Target, carboxymuconolactone decarboxylase: MSDKSEKGLPKHYVSIRERFEEYGSAISDLGRTVRENGPIDEKNSQLIQLAASAAIRSEGAVHSHGKQALQNGASPDEVYQTLLLLTSTIGFPNVAAAISWIDDLFED

Starting nanobody (VHH): QLQLVESGGGLVQAGGSMRLSCAASGTISRTEMGWHRQAPGKQRELVAKIFSKFTNYDDSVKGRFTISRDNTKNTVYLQMNSLKVEDTAVYYCAAQPVSFYDETYWGQGTQVTVSS

A model of the two together, with the target as the first chain:
């Protein structure tokens, strides 16, 4: 049941949200609702999601939320501090992995 | 100690274009670089910043100004198009190394005056 798309995903790669349109629509509505009905701005929302992504060890999500945070005005220091703050919660190995994934965004 | 020297300012008519340059005394490859401006009687405000490939702009200049960098020359540029009288200010180059300990380094500023 898996296939890859031209973007390096399986050919059955439609995102889950595209394959299951009512579910995808509900998830999008939930996301919009929580973002638009509170005082946390887009920058800090992405930093929060970055921290959650690090905790579950999702490399792709760490890349995505780190990138989105920077695009929404976060400084590099804010991105790295977000990860460092997690040390006593998720442990150094998980923080170190997430740091290495953020470093990918700044390839020399 | 990183030193920053701005150039390229001057007088320009509204609707015109101008390019500012900021030469750094050392490497800027791991440094967030930015342009700020201060109009008479106002507080200094961020105009644009760049780190790696990531750029951010104040809403008032989006679509008109472009920040760029040349790491081999340790130089940051601000291309300003469709200039307005409201863009009149002293423009300052800023450098923020990626470190919690370092303070922002500032240039001396270059005057930009937009006449109608």
């Amino acid at each position: 049941m898996s296939d890859k798309s031209e973007k390096g995903l399986p050919k059955h790669y439609v995102s889950i949200r595209e394959r299951f349109e009512e579910y995808g629509s509900a998830i999008s509505d939930l996301g919009r609702t929580v973002r638009e009905n509170g005082p946390i701005d887009e920058k800090n929302s992405q930093l929060i999601q970055l921290a959650a992504s690090a905790a579950i060890r999702s490399e792709g999500a760490v890349h995505s939320h780190g990138k989105q945070a920077l695009q929404n005005g976060a400084s590099p220091d804010e991105v790295y501090q977000t990860l460092l703050l997690l040390t006593s919660t998720i442990g150094f190995p998980n923080v170190a992995a997430a740091i290495s994934w953020i470093d990918d965004l700044f390839e020399d | 100690q990183l030193q920053l020297v701005e150039s390229g300012g001057g007088l320009v008519q509204a609707g015109g274009s101008m390019r500012l340059s900021c030469a750094a005394s050392g490497t800027i490859s791991r440094t967030e670089m930015g342009w700020h401006r201060q109009a008479p009687g106002k507080q200094r405000e961020l105009v644009a910043k760049i780190f790696s490939k990531f750029t951010n702009y104040d809403d008032s200049v989006k679509g008109r100004f472009t920040i760029s960098r040349d790491n081999t020359k340790n130089t940051v540029y601000l291309q300003m198009n469709s200039l307005k009288v409201e863009d009149t200010a002293v423009y300052y180059c800023a450098a923020q190394p990626v470190s919690f300990y370092d303070e922002t380094y500032w240039g001396q500023g270059t005057q930009v005056t937009v006449s109608s």

The site was a mostly helical surface of the target, spanning Lys67 to Leu84, with a loop at Gly73 to Ser75, and Asp103 to Asp108. The binder's CDR2 lay across target Leu70, Gly73 and Phe106, CDR3 met the helix beginning at Pro76, and CDR1 touched Ser75 and Pro76. Numbering is sequential along each chain and follows no antibody scheme. All structures and binding effects here were computed, not measured.

Round 1 tried K49I in CDR2, where Lys49 rested against target Gly73 and hydrogen-bonded to its backbone. Bottom line on K49I: far poorer predicted binding than the starting design. The variant could not be placed reliably on the target. Isoleucine's side chain cannot donate a hydrogen bond, so an anchor to the loop was probably lost.

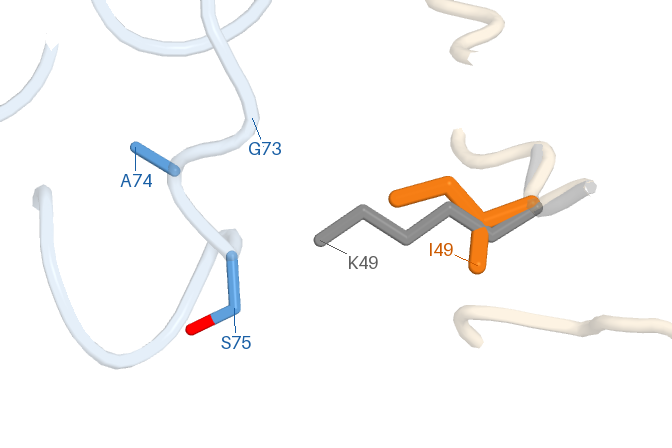
K49I laid onto the earlier design's pose, with the old side chain gray, the new one orange and target Gly73, Ala74 and Ser75 blue. Only one of the repeated predictions is pictured each time, with dashes for its possible hydrogen bonds; some don't hold up in repeat predictions, and the text doesn't count them.

Round 2 made V98K in CDR3, where Val98 sat against target Pro76 and Tyr80. Binding-wise, the V98K variant was predicted to be severely impaired. No trustworthy complex emerged, perhaps because this nonpolar patch could not accommodate a long, charged side chain.

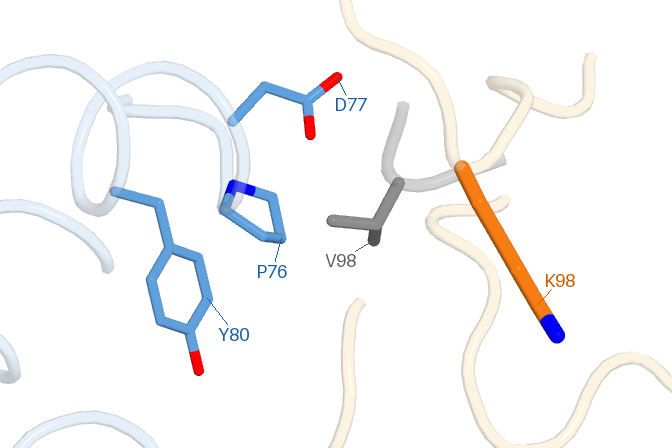
V98K with target Pro76, Asp77 and Tyr80.

Round 3 evaluated F54I with S99G. Phe54 in CDR2 contacted target Lys67, Leu70, Gln71, Leu105 and Phe106, while the backbone of Ser99 in CDR3 hydrogen-bonded to target Asp77. This binder was expected to bind far more weakly than the incumbent, still the starting design. Its placement was uncertain. Reduced packing or a floppier CDR3 could have been responsible, but the round did not separate them.

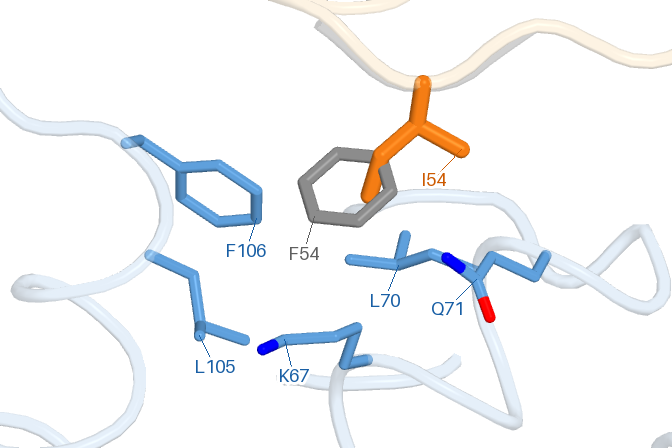
F54I laid onto the earlier design's pose, with target Lys67, Leu70, Gln71, Leu105 and Phe106.

Round 4 introduced N56Y in CDR2. Asn56 hydrogen-bonded to the backbone of target Leu70 and touched Gly73. Bottom line on N56Y: improved binding in the model, and the mutation was kept. Tyr56 lay against target Asn72 and Gly73, while binder Phe54 lost contact with target Gln71. The ring's broad surface probably more than repaid the lost hydrogen bond.

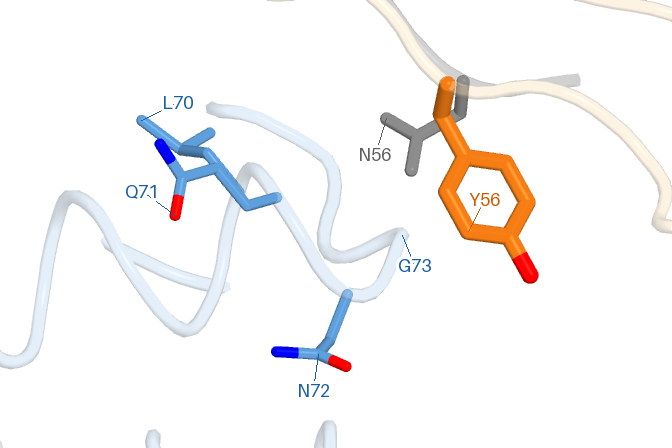
N56Y with target Leu70, Gln71, Asn72 and Gly73.

Round 5 paired F51V with Y101G. Phe51 in CDR2 touched target Pro76 and Phe106, and Tyr101 in CDR3 had no lasting target contact. Binding-wise, the double variant was predicted to be improved, and it became the incumbent. Val51 kept the same partners, and the Gly101 backbone hydrogen-bonded to target Asp77. Further hydrogen bonds joined binder Gln96 to target Asp77 and binder Ser52 to the backbone of target Leu105, while binder Phe54 traded target Phe106 for Gln71. Removing bulk may have let the loops settle closer, though neither mutation could be credited alone.

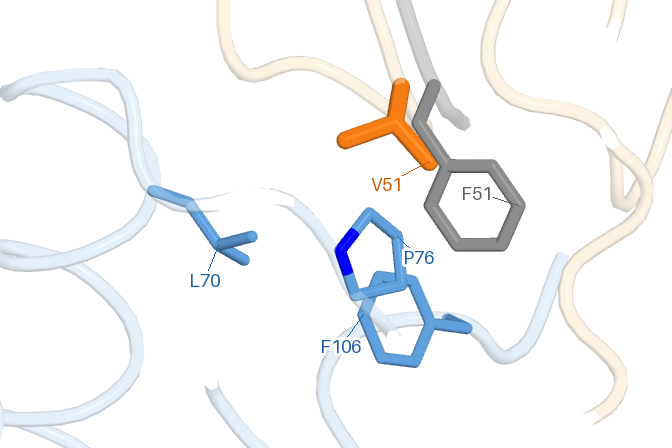
F51V with target Leu70, Pro76 and Phe106.

Round 6 evaluated T55Q in CDR2, where Thr55 only grazed target Gln71. This binder was expected to bind about as strongly as the incumbent, so Thr55 stayed. Gln55 made the same marginal contact, suggesting that neither side chain contributed much.

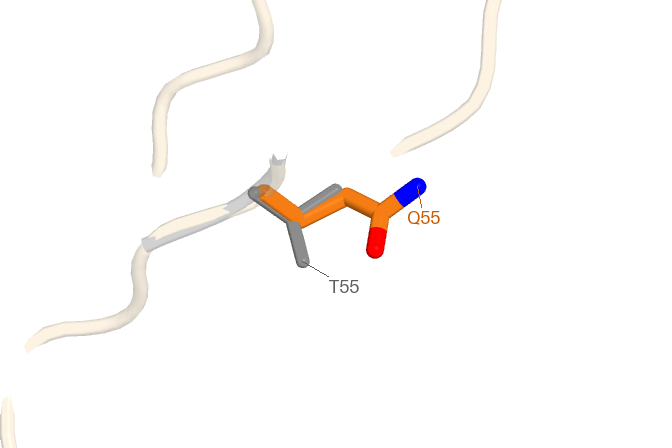
T55Q, with no target residue near enough to draw.

Round 7 combined K49H with F100R. Binder Lys49 still held the backbone of target Gly73, and Phe100 in CDR3 lay against target Asp77, Gln81 and Leu84. Bottom line on the pair: much poorer computed binding, and both were dropped. His49 still touched target Gly73 but hydrogen-bonded to the Leu70 backbone, and binder Tyr56 picked up target Gln71. Arg100 found no stable partner. Both the shifted bond and the lost aromatic packing may have hurt.

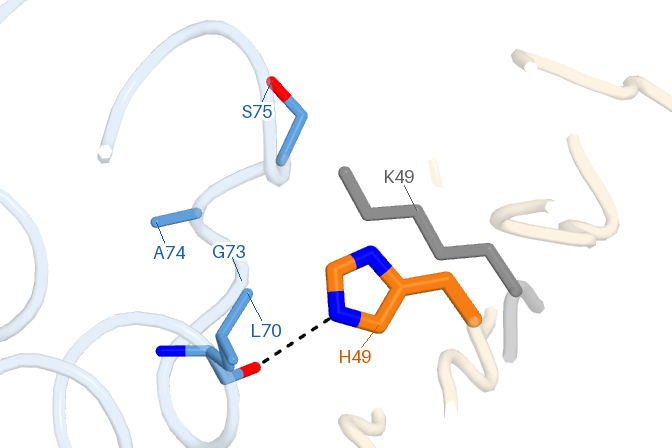
K49H with target Leu70, Gly73, Ala74 and Ser75.

Round 8 tried Y56I, replacing the ring that covered target Asn72 and Gly73. Binding-wise, the Y56I variant was heavily impaired in the prediction and was set aside. Ile56 touched those residues and target Gln71, and binder Phe100 gained target Tyr80. The contacts did not explain the loss, though a flat ring may have fitted this loop better than a branched chain.

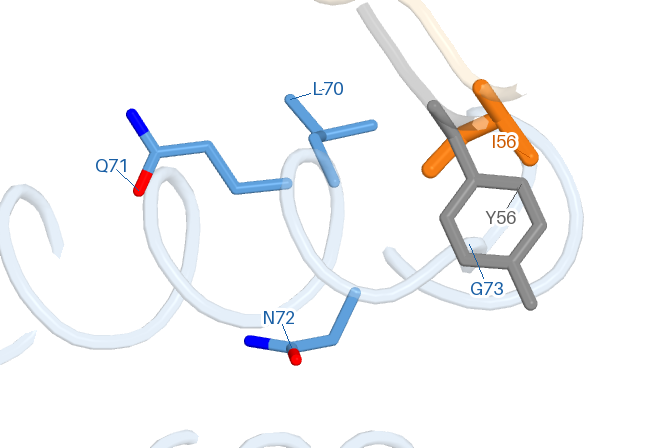
Y56I with target Leu70, Gln71, Asn72 and Gly73.

Round 9 evaluated K49H alone, changing the lysine bonded to target Gly73. This binder was predicted to bind more weakly than the incumbent, so Lys49 remained. His49 again bonded to the backbone of target Leu70, binder Val51 shifted from target Pro76 to Leu70, and binder Tyr56 gained target Gln71. Together with K49I, this suggested that lysine's reach and charge suited the loop. The steeper drop in round 7 pointed to an added cost from F100R.

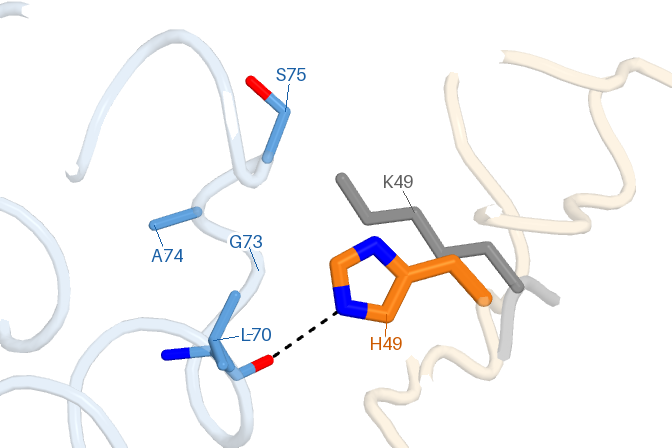
K49H beside target Leu70, Gly73, Ala74 and Ser75.

Round 10 made S29E in CDR1, where Ser29 just brushed target Asp108. Bottom line on S29E: predicted binding essentially unaffected, and the incumbent stood. Glu29 put a negative charge near that aspartate, a repulsion that water may have softened at the edge of the interface.

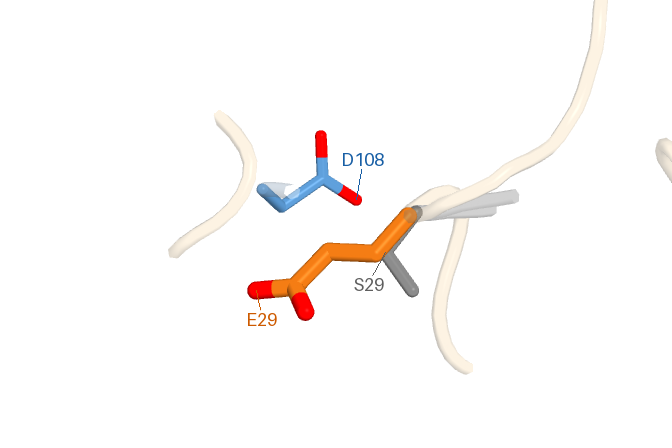
S29E with target Asp108.

Round 11 tested F54I by itself. Binder Phe54 now contacted target Lys67, Leu70, Gln71 and Leu105. Binding-wise, the F54I variant was computed to be improved, and it was carried forward. Ile54 kept all but Leu105, binder Val51 moved from target Pro76 to Leu70, and binder Ser52 lost contact with target Phe106. A compact hydrophobic side chain may have fitted the helix better. This cast suspicion on S99G in round 3, although the binder had also changed since then.

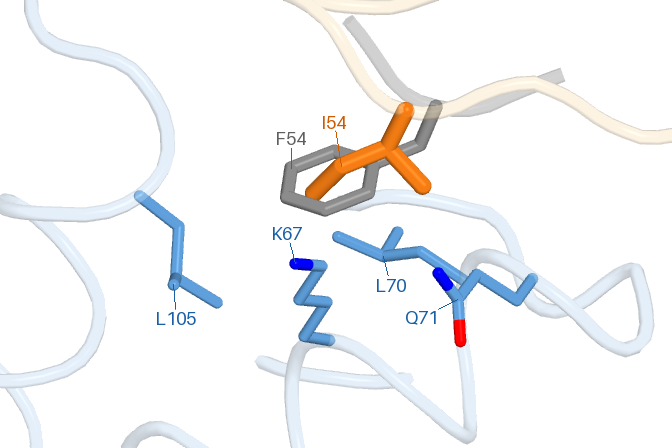
F54I with target Lys67, Leu70, Gln71 and Leu105.

Round 12 evaluated S99V. By then binder Ser99 made only glancing contact with target Asp77. This binder was modelled as binding about as strongly as the incumbent and was not adopted. Val99 was equally peripheral, though binder Phe100 gained target Tyr80. The serine hydroxyl appeared dispensable.

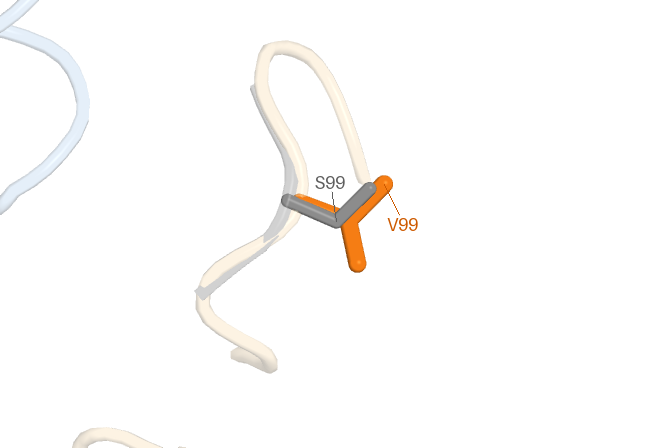
S99V, with no target residue within drawing distance.

Round 13 introduced R30F in CDR1, where Arg30 skimmed target Asp103, Phe106, Glu107 and Asp108. Bottom line on R30F: far poorer predicted binding, so Arg30 stayed. No dependable binding arrangement was found. Despite its light contacts, arginine may have supplied an attraction to this acidic stretch that phenylalanine could not.

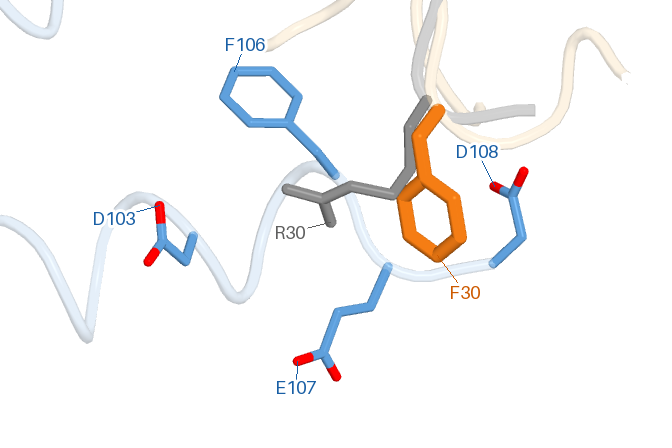
R30F with target Asp103, Phe106, Glu107 and Asp108.

Round 14 paired S29T with D102S. Binder Ser29 scarcely reached target Asp108, and Asp102 in CDR3 had no persistent target contact. Binding-wise, this variant was predicted to be improved, and both mutations were kept. Thr29 settled against target Asp108, Ser102 grazed target Asp77, and binder Phe100 gained target Tyr80. Threonine's extra methyl group or the removal of a negative charge near Asp77 could have helped, but neither was tested alone.

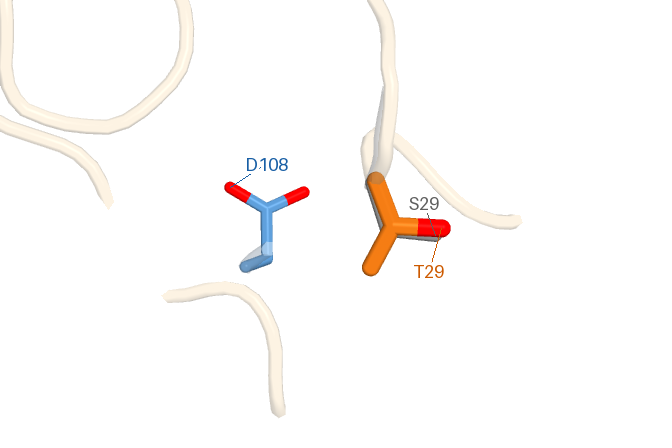
S29T with target Asp108.

Round 15 evaluated T29K, replacing the threonine that rested on target Asp108. This binder was expected to bind about as strongly as the incumbent, which was retained. Lys29 made the same contact. With glutamate also making little difference earlier, charge seemed unimportant at this position.

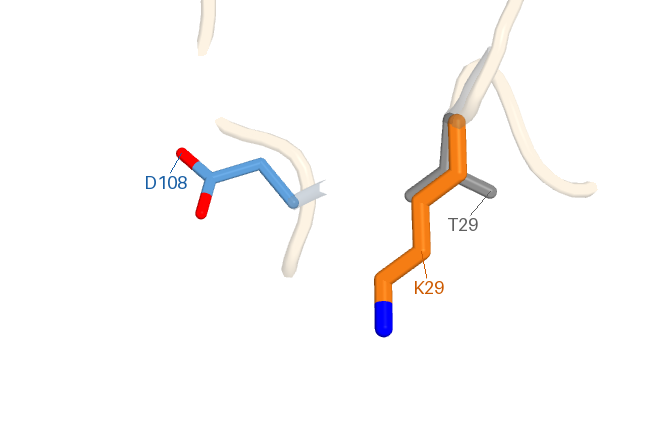
T29K with target Asp108.

Round 16 combined R30Q with F100L. The backbone of binder Arg30 now hydrogen-bonded to target Asp108, and binder Phe100 lay against target Asp77, Tyr80, Gln81 and Leu84. Bottom line on the pair: poorer computed binding, and neither was kept. Gln30 instead touched target Phe106 and bonded to its backbone, while Leu100 reached only target Asp77. The lost positive charge, the reduced coverage of the helix, or both could have been responsible.

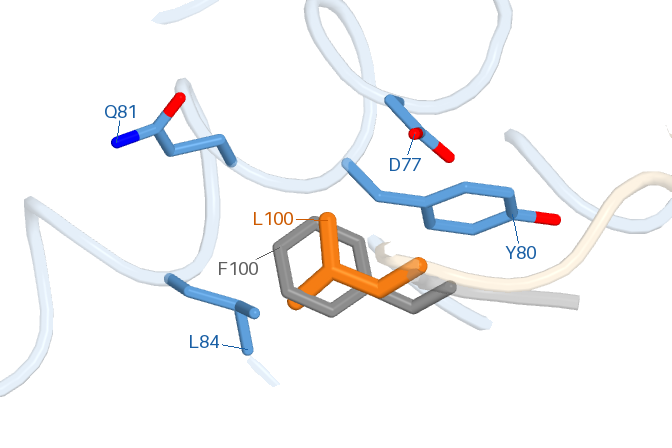
F100L with target Asp77, Tyr80, Gln81 and Leu84.

The best design overall came from round 14 and carried S29T, F51V, F54I, N56Y, Y101G and D102S. It was predicted to bind far better than the start, and its interface was modelled with confidence.

Final sequence: QLQLVESGGGLVQAGGSMRLSCAASGTITRTEMGWHRQAPGKQRELVAKIVSKITYYDDSVKGRFTISRDNTKNTVYLQMNSLKVEDTAVYYCAAQPVSFGSETYWGQGTQVTVSS

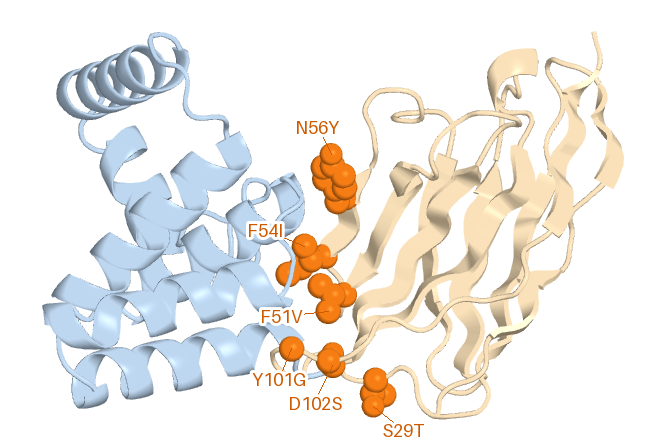
The whole final complex, with the target pale blue, the binder pale orange and the side chains that differ from the start as orange spheres.

Against this target, the predictions favored a CDR2 with Lys49 bonded to the backbone of target Gly73 and a flat aromatic residue, Tyr56, over target Asn72 and Gly73. Compact hydrophobic residues, Val51 and Ile54, suited the surface around target Leu70, and binder Ser52 bonded to the backbone of target Leu105. In CDR3 they favored a small nonpolar Val98 against target Pro76 and Phe106, the Phe100 ring along the target helix from Asp77 to Leu84, and Gly101 offering its backbone to target Asp77. In CDR1 they favored Arg30 beside the target's acidic end. Thr29, Val51, Gly101 and Ser102 in the binder were supported only as members of paired mutations.

The predictions argued against isoleucine or histidine at binder position 49, isoleucine at 56, lysine at 98 and phenylalanine at 30, and less directly against replacing Phe100 or putting glycine at 99. Glutamine at 55, valine at 99 and either charge at 29 left predicted binding about the same.